User: Which surface of this Vibrio ATP-dependent RNA helicase does the minibinder cover?

Target: MNTPIEVEVSPANSTADSVEQIVYPVDKKRKRELLSYLIGSKNWQQVLVFCRTKEGAEALSKELKLDGIQAVSMHGDKSQGARTRALEEFKSGKARAMIATDVAARGIDIKELEHVVNFDMPFKAEDYVHRIGRSGRAGHKGHAVSLMSHDEEYLLNAIERLLDKKLPQEWLEGYEPSPIENVIEEPSGRRGRSRASEKRKMKAKLGIHKNRGKAKRR

Starting binder: SNMERAREYLKSPKYSEDFRENLKIFLEELREQLSDGEITPEELEEELEEFLDLMDRHVEIMKQ

In silico complex, binder last:
């Protein structure tokens, strides 16, 4: 963001309105399993999948291949020739899935897809809009599916605020997320009294005082 | 500074390993964008502040 103030404008919302969107809450460790299930059971033939890291993209593409789903990865560690070949395999239908990072996807000419998957929720809400804008075409809505684990709920909140609407969430039978637990892990060793003291310190630092620049941003 | 806030959050037991890993990944993305000239140092500070504020808000909600 090169200007001091950037306003989320109607075009971002208009892009989102042209895409059917759904969120599947799911445990983080089961996302790969759920993705394979969705591609197979819904018979998706061409799907762009966004994930957070280069390593994640490589791992996911390999796991999909083991499940019989032809997949390629797209990330910054690939040579230009490898990226060109991956894109050709995806566009031709030789690969059913392309697993990309946001950075790598910016450099590729892919649009008018029927299916986009947020395997990892984007850290910036604007990237969500850019991701789902790859789907759909004139007269036909695209479909965007987001796999959301508990640690990503705040990212969904930011996306919904940008879009000014709630996205539908559905639990898929057999993939229901585990009941919410306190996900703050104690260090090995742990403890009682100091935990209470840290809780108060965190409140003082994190939640109650909102005074630096936030009134003017976004 | 927001970098100091981020360092504290990376050590804080109130965030799960998944939250801390998300922050690590986000910081690396911002650092790459800065190095590539896609954002300015000021823009990096703004983006980081917004992300940390989201993390603060999430923790507040989870305490309910």
């Amino acid at each position: 963001m090169n200007t001091p103030i950037e306003v989320e404008v109607s075009p971002a919302n208009s892009t989102a309105d042209s895409v059917e969107q759904i969120v599947y809450p799911v445990d983080k460790k089961r996302k790969r399993e759920l993705l394979s299930y969705l591609i197979g059971s819904k018979n998706w033939q061409q799907v762009l999948v966004f994930c957070r890291t280069k390593e994640g993209a490589e791992a996911l593409s390999k796991e999909l291949k083991l499940d019989g789903i032809q997949a390629v990865s797209m990330h910054g560690d690939k040579s230009q020739g490898a990226r060109t070949r991956a894109l050709e395999e995806f566009k031709s239908g030789k690969a059913r899935a392309m697993i990309a990072t946001d950075v790598a996807a910016r450099g590729i000419d892919i649009k008018e897809l029927e299916h986009v998957v947020n395997f990892d929720m984007p850290f910036k809400a604007e990237d969500y809009v850019h991701r789902i804008g790859r789907s759909g075409r004139a007269g036909h809505k695209g479909h965007a599916v987001s796999l959301m684990s508990h640690d990503e709920e705040y990212l969904l909140n930011a996306i919904e605020r940008l879009l000014d609407k709630k996205l539908p969430q559905e639990w898929l039978e057999g993939y229901e997320p585990s009941p919410i637990e306190n996900v703050i892990e104690e260090p090995s060793g742990r403890r009682g009294r100091s935990r209470a003291s840290e809780k108060r310190k965190m409140k003082a630092k994190l939640g109650i005082h909102k005074n630096r620049g936030k009134a003017k941003r976004r | 500074s927001n970098m100091e806030r981020a360092r504290e959050y990376l050590k804080s037991p109130k965030y799960s390993e998944d939250f801390r890993e998300n922050l690590k990944i986000f910081l690396e993305e911002l650092r790459e964008q800065l190095s590539d000239g896609e954002i300015t140092p000021e823009e990096l500070e703004e983006e980081l502040e917004e992300f940390l504020d989201l993390m603060d808000r999430h923790v507040e909600i989870m305490k309910q």

Advisor: Its second and third helices cover a patch around the target's Phe123, in a loop, and Tyr154, in a helix. The target's charged Lys28, Arg52 and Asp151 border these aromatic rings. All structures and binding effects here are inferred by computation, not measured.

User: What happens with isoleucine in place of Glu46 and phenylalanine in place of His58? Both are in the binder's third helix, where only His58 has a steady contact, with the target's Tyr154.

Advisor: Predicted binding is essentially unchanged, so the starting design remains the incumbent, the best so far. Phe58 meets the target's Tyr154 and Leu206, while Ile46 has no steady partner. The pose shifts and the binder's Phe19 leaves the target's Asp151, perhaps offsetting any gain.

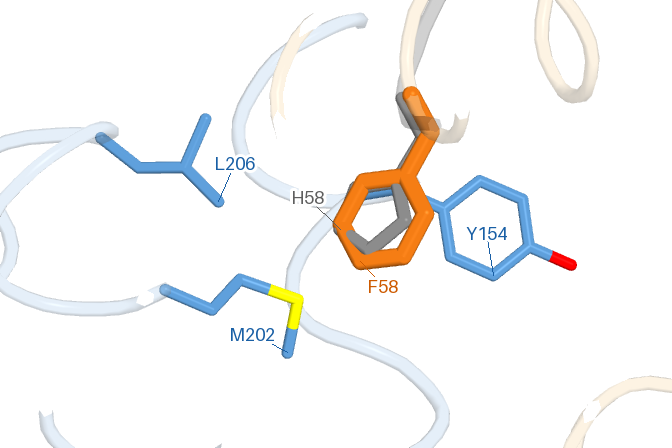
Phenylalanine in place of His58 near the target's Tyr154, Met202 and Leu206, with the old side chain gray, the new orange and target residues blue. In every panel, a dashed line is a polar contact in that particular model; the discussion ignores those that don't recur across predictions.

User: And asparagine in place of Asp18? This second-helix residue forms a salt bridge with the target's Lys28, but also lies against its like-charged Asp151.

Advisor: Predicted binding is reduced, and the mutant has no reliable placement. The salt bridge probably matters more than relief from the neighboring negative charge.

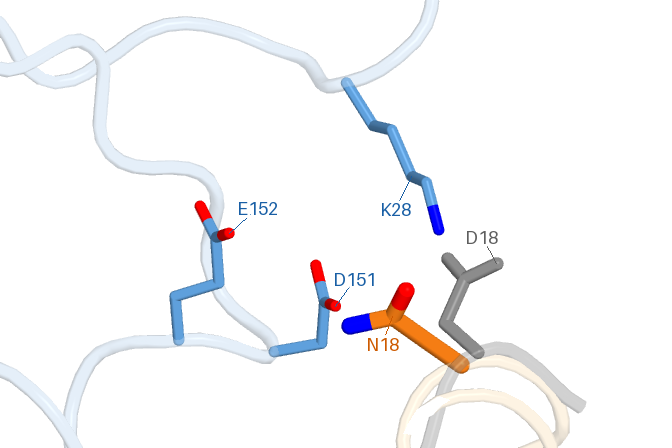
Asparagine in place of Asp18, overlaid on the earlier pose near the target's Lys28, Asp151 and Glu152.

User: What about glutamate in place of Arg5, a first-helix residue with no steady target contact, and phenylalanine in place of Leu54, which touches the target's Tyr154 and Ala158 from the third helix?

Advisor: The calculation has no real preference, and the incumbent stays. The binder adopts a different pose, with Glu5 free and Phe54 against Ala158 but off Tyr154. Extra hydrophobic bulk seems to add little here.

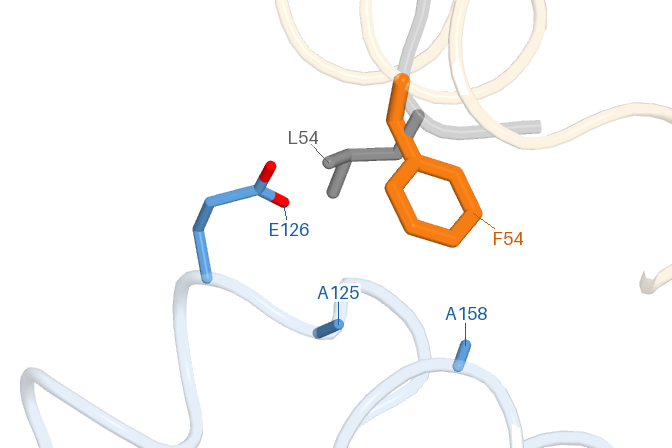
Phenylalanine in place of Leu54 near the target's Ala125, Glu126 and Ala158.

User: Suppose we have aspartate in place of Ser12, in a loop without steady target contacts, and asparagine in place of Glu47, which grazes the target's Lys124 from the third helix?

Advisor: Predicted binding is about the same, so neither is kept. Despite a shifted pose, Asp12 finds no partner and Asn47 still only brushes Lys124, suggesting that little depends on either position.

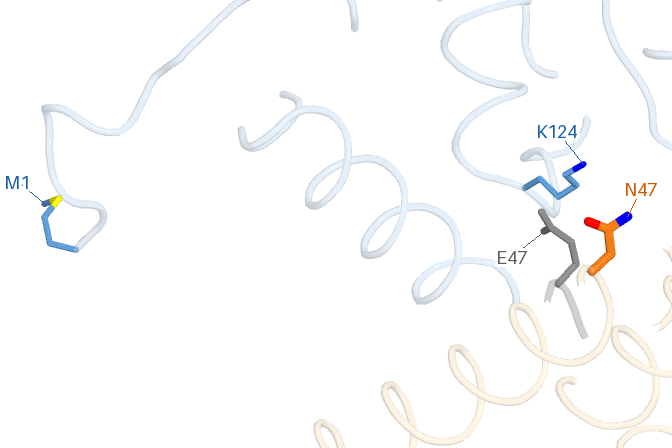
Asparagine in place of Glu47 near the target's Met1 and Lys124.

User: How about aspartate in place of Asn22 and tyrosine in place of His58? From the second helix, Asn22 hydrogen-bonds to the target's Arg52 and Asp151 and touches Phe123, while His58 rests against the target's Tyr154.

Advisor: Predicted binding is improved, making this mutant the incumbent. Asp22 forms a salt bridge with Arg52, hydrogen-bonds to Tyr154 and keeps Phe123, while Tyr58 lies against the target's Glu153 and Tyr154. The pose shifts, again parting the binder's Phe19 from Asp151. The new contacts plausibly outweigh repulsion between Asp22 and Asp151, though neither change can be credited alone.

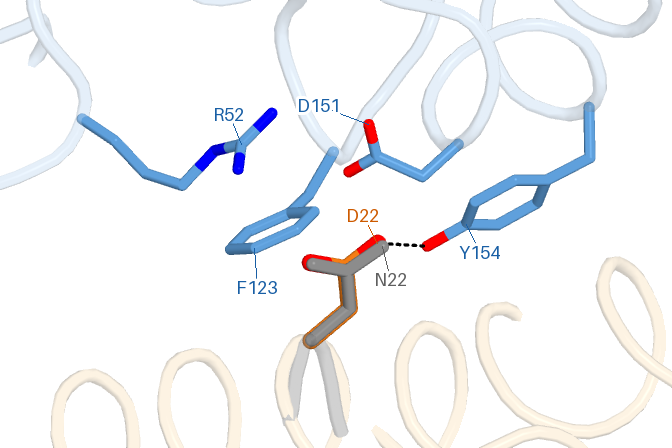
Aspartate in place of Asn22 among the target's Arg52, Phe123, Asp151 and Tyr154.

User: In the third helix, what about aspartate in place of Glu50, which has no steady contact, and phenylalanine in place of Arg57, which lies against the target's like-charged Arg161?

Advisor: The pair is strongly disfavored by the calculation and yields no dependable pose. Arginines can stack despite their charge, so a useful contact may be lost, but aspartate also supports helices less well than glutamate.

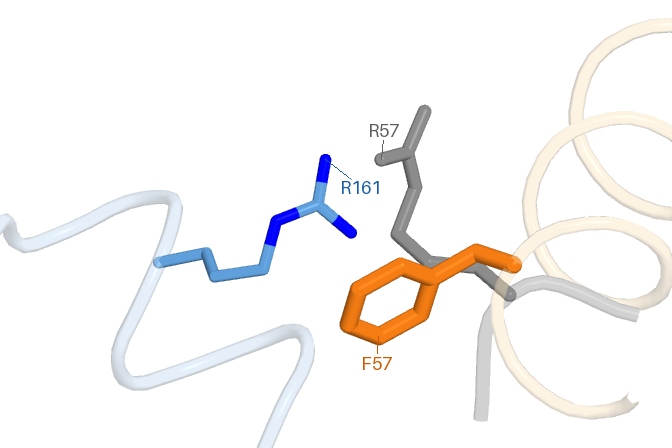
Phenylalanine in place of Arg57, overlaid on the earlier pose beside the target's Arg161.

User: And glutamate in place of Gln33, a second-helix residue with no lasting target contact?

Advisor: Predicted binding is greatly reduced. Glu33 just reaches the target's Lys124, the pose shifts, and the binder's Ile25 loses the target's Arg52. These small differences do not explain so large an effect.

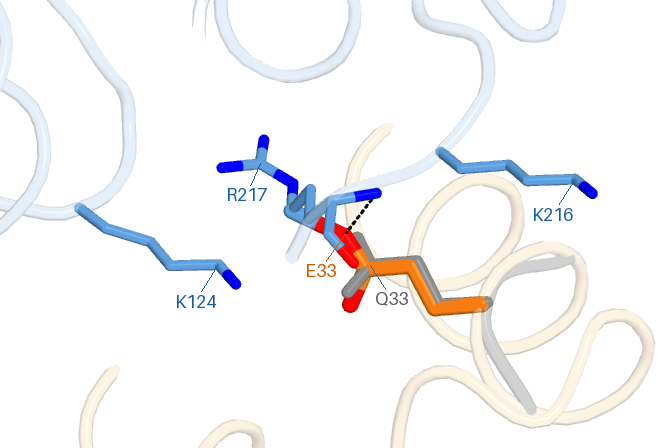
Glutamate in place of Gln33 near the target's Lys124, Lys216 and Arg217.

User: What does tyrosine in place of Met55 do? The methionine, in the third helix, only skims the target's Tyr154.

Advisor: This change is strongly favored by the calculation and joins the incumbent. Tyr55 settles against Tyr154, and in the adjusted pose the binder's Tyr58 gains a hydrogen bond to the target's Glu153. A broad ring probably covers Tyr154 better than flexible methionine does, enough to tolerate the binder's Glu50 now approaching the target's like-charged Glu126.

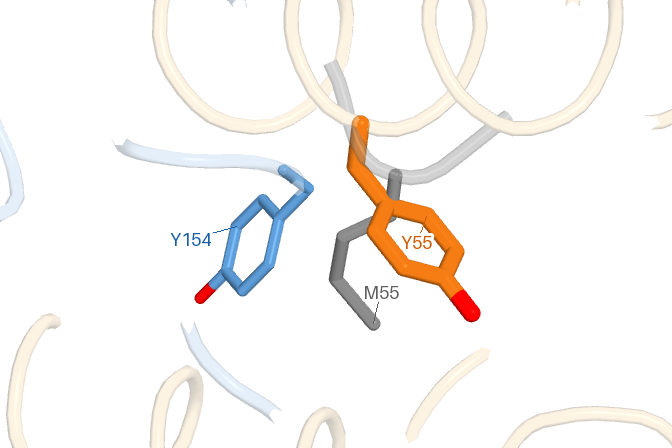
Tyrosine in place of Met55 beside the target's Tyr154.

User: Consider glutamine in place of Glu32 and serine in place of Phe51. Second-helix Glu32 forms a salt bridge with the target's Lys54, and third-helix Phe51 touches the target's Phe123 and Tyr154.

Advisor: Predicted binding is sharply reduced, with no trustworthy model of the complex. Serine is too small to span both rings and glutamine has no charge, so either loss could be responsible.

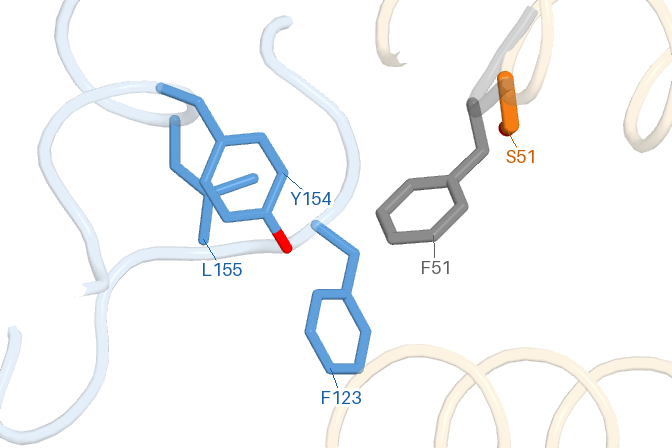
Serine in place of Phe51, overlaid on the earlier pose near the target's Phe123, Tyr154 and Leu155.

User: What about tryptophan in place of Asp18, which still pairs with the target's Lys28 beside Asp151?

Advisor: The calculation strongly disfavors it and cannot place the binder with confidence. Like asparagine, tryptophan removes the negative charge, pointing again to the salt bridge. Its bulk may be a further burden.

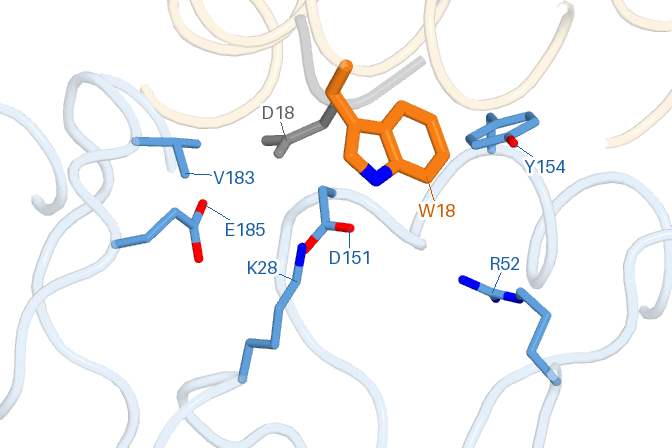
Tryptophan in place of Asp18, overlaid on the earlier pose near the target's Lys28, Arg52, Asp151 and Tyr154.

User: And leucine in place of Glu29, which lightly touches the target's Arg52 and Phe123 from the second helix?

Advisor: Predicted binding is much reduced, and the pose becomes uncertain. Such faint contacts hardly account for that, although glutamate may offer longer-range attraction to this basic part of the target.

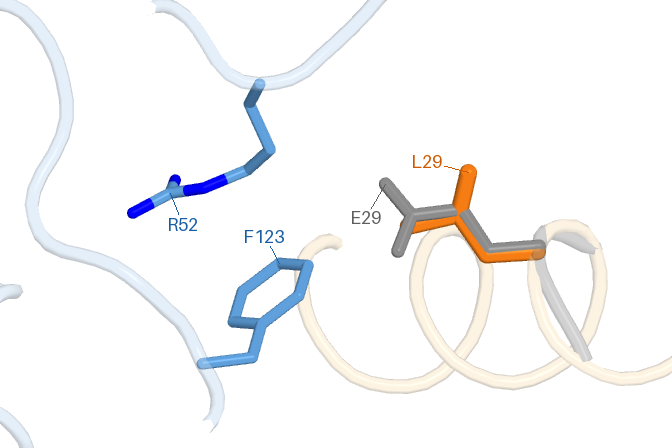
Leucine in place of Glu29, overlaid on the earlier pose near the target's Arg52 and Phe123.

User: How does asparagine in place of Tyr58 fare? The tyrosine hydrogen-bonds to the target's Glu153 and lies across Glu153, Tyr154 and Asn157.

Advisor: It is heavily disfavored by the calculation. In a shifted pose, Asn58 touches Tyr154 and hydrogen-bonds to Asn157 but loses Glu153, and the binder's Glu50 moves away from the target's Glu126. Neither the new bond nor the eased repulsion seems to replace the ring's reach and surface.

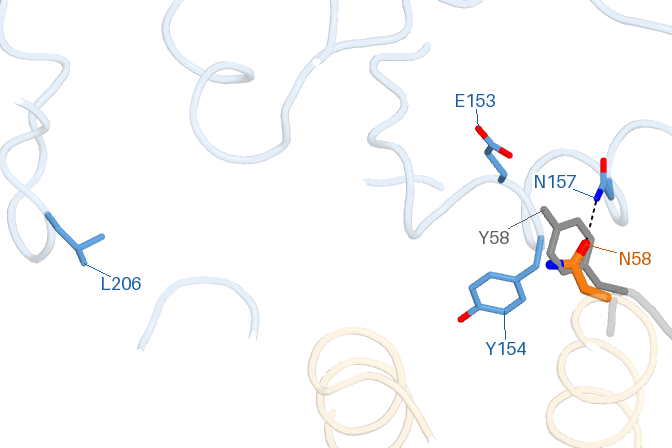
Asparagine in place of Tyr58 near the target's Glu153, Tyr154, Asn157 and Leu206.

User: What about aspartate in place of Leu54, which sits against the target's Tyr154 and Ala158?

Advisor: Predicted binding is improved, and Asp54 is carried forward in the incumbent. The pose shifts, and it keeps only the Ala158 contact, which does not explain the gain. Attraction to the target's nearby Arg161 is conceivable, but this model shows no salt bridge between them.

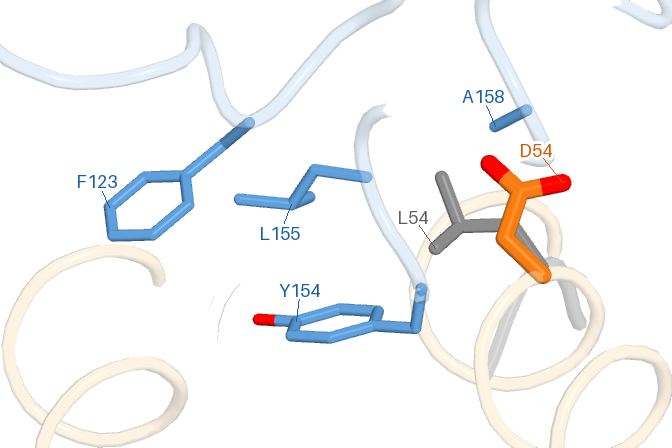
Aspartate in place of Leu54 near the target's Phe123, Tyr154, Leu155 and Ala158.

User: Take leucine in place of Asp22 with glutamine in place of Arg57. Asp22 engages the target's Arg52, Phe123 and Tyr154 close to Asp151, while Arg57 leans on the target's Arg161.

Advisor: Together they greatly reduce predicted binding, leaving no convincing pose. Leucine can make neither the salt bridge nor the hydrogen bond of Asp22, a likely cost, but Gln57 may share the blame.

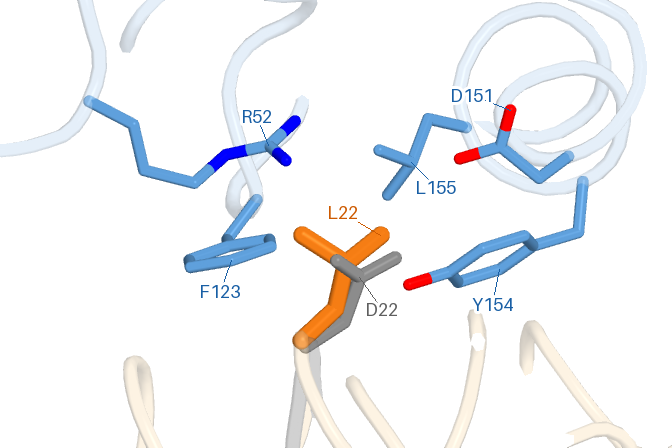
Leucine in place of Asp22, overlaid on the earlier pose near the target's Arg52, Phe123, Asp151 and Tyr154.

User: And leucine in place of Glu17 with lysine in place of Glu38? Second-helix Glu17 has no steady partner, while Glu38, in a loop, forms a salt bridge with the target's Arg106.

Advisor: Predicted binding is effectively unchanged, and the incumbent stands. The pose shifts and neither new residue holds a target contact. The bridge to Arg106 appears dispensable, perhaps because it is exposed to water.

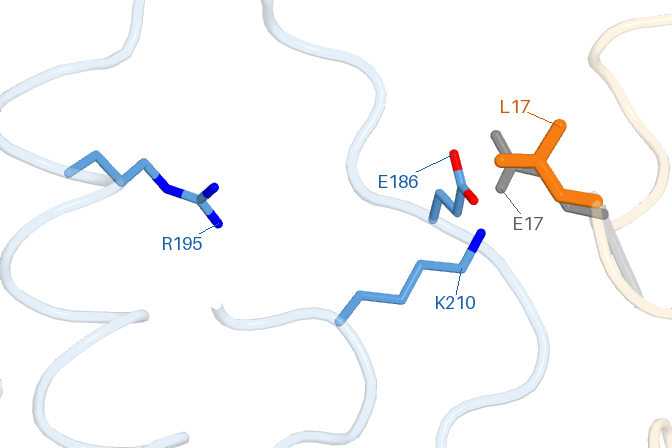
Leucine in place of Glu17 near the target's Glu186, Arg195 and Lys210.

User: What happens with isoleucine in place of Tyr58, which still spans the target's Glu153, Tyr154 and Asn157 and hydrogen-bonds to Glu153?

Advisor: Predicted binding is far weaker, and no clear pose emerges. Since asparagine also fares poorly, neither hydrophobicity nor polarity alone seems sufficient. Tyrosine supplies both a flat ring and a hydroxyl at its tip.

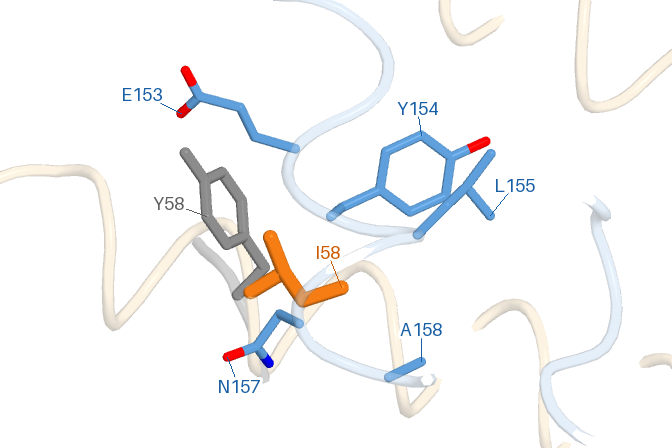
Isoleucine in place of Tyr58, overlaid on the earlier pose near the target's Glu153, Tyr154 and Asn157.

User: How about glutamate in place of Phe26, which rests against the target's Phe123 and Lys124 from the second helix?

Advisor: This mutant is strongly disfavored, and the calculation finds no secure placement for it. Glutamate could in principle pair with Lys124, but it probably strips cover from Phe123 and puts a charge on a nonpolar surface.

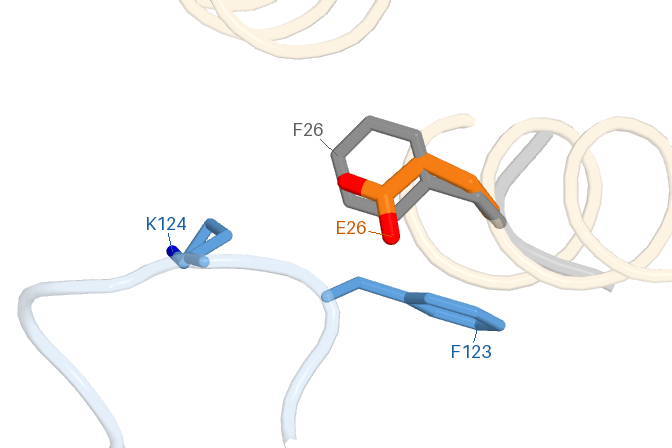
Glutamate in place of Phe26, overlaid on the earlier pose near the target's Phe123 and Lys124.

User: And tryptophan in place of Arg57, which remains against the target's positively charged Arg161?

Advisor: The result is a large reduction in predicted binding. Trp57 still contacts Arg161, and in the shifted pose the binder's Asp54 even gains a salt bridge to it. These contacts look helpful and leave the outcome unexplained.

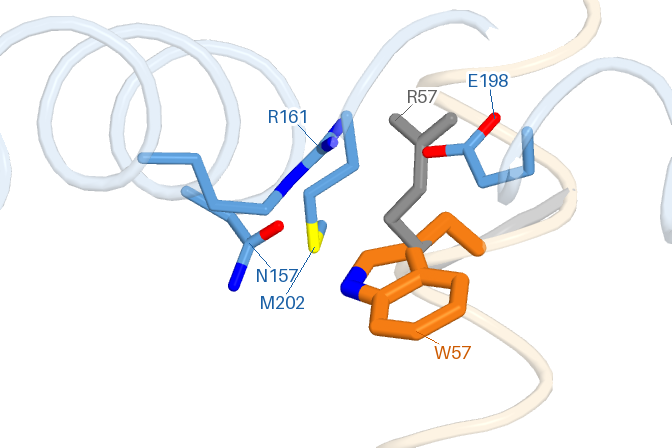
Tryptophan in place of Arg57 near the target's Asn157, Arg161, Glu198 and Met202.

User: Which design is best overall?

Advisor: It carries aspartate in place of Asn22 and Leu54, and tyrosine in place of Met55 and His58. Its predicted binding is greatly improved over the start, and its interface is modelled with confidence.

Final binder: SNMERAREYLKSPKYSEDFREDLKIFLEELREQLSDGEITPEELEEELEEFLDDYDRYVEIMKQ

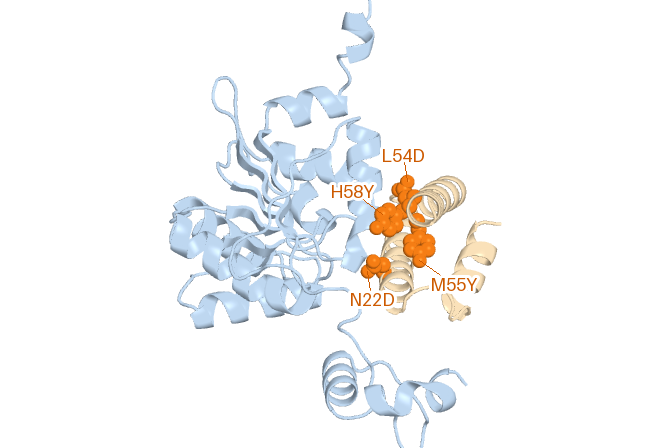
The whole final complex, with the target pale blue, the binder pale orange and side chains that differ from the start as orange spheres.

User: So what does this target want from a binder?

Advisor: The predictions favor aromatic cover for the target's Phe123 and Tyr154. The binder's Phe26 and Ile25 meet Phe123, its Phe19 and Tyr55 meet Tyr154, and its Phe51 spans both. Tyr58 adds another ring and a hydrogen bond to the target's Glu153. Single changes support the aromatics at 26, 55 and 58 most directly.

Around that core, they favor acidic side chains facing the target's basic ones: Asp18 for Lys28 and, on evidence from paired changes, Asp22 for Arg52 and possibly Glu32 for Lys54. The binder's Glu38 bridge to the target's Arg106 looks optional. Aspartate at binder position 54 is also favored, as is keeping the binder's Glu29, Gln33 and Arg57, although the contacts do not say why.

The calculations argue against neutralizing the binder's Asp18, putting a charge at 26, or trading Tyr58 for a smaller nonaromatic residue. They also caution against removing a residue merely because it sits near a like charge, since the binder's Asp18, Asp22 and Arg57 all do so in the best predicted design.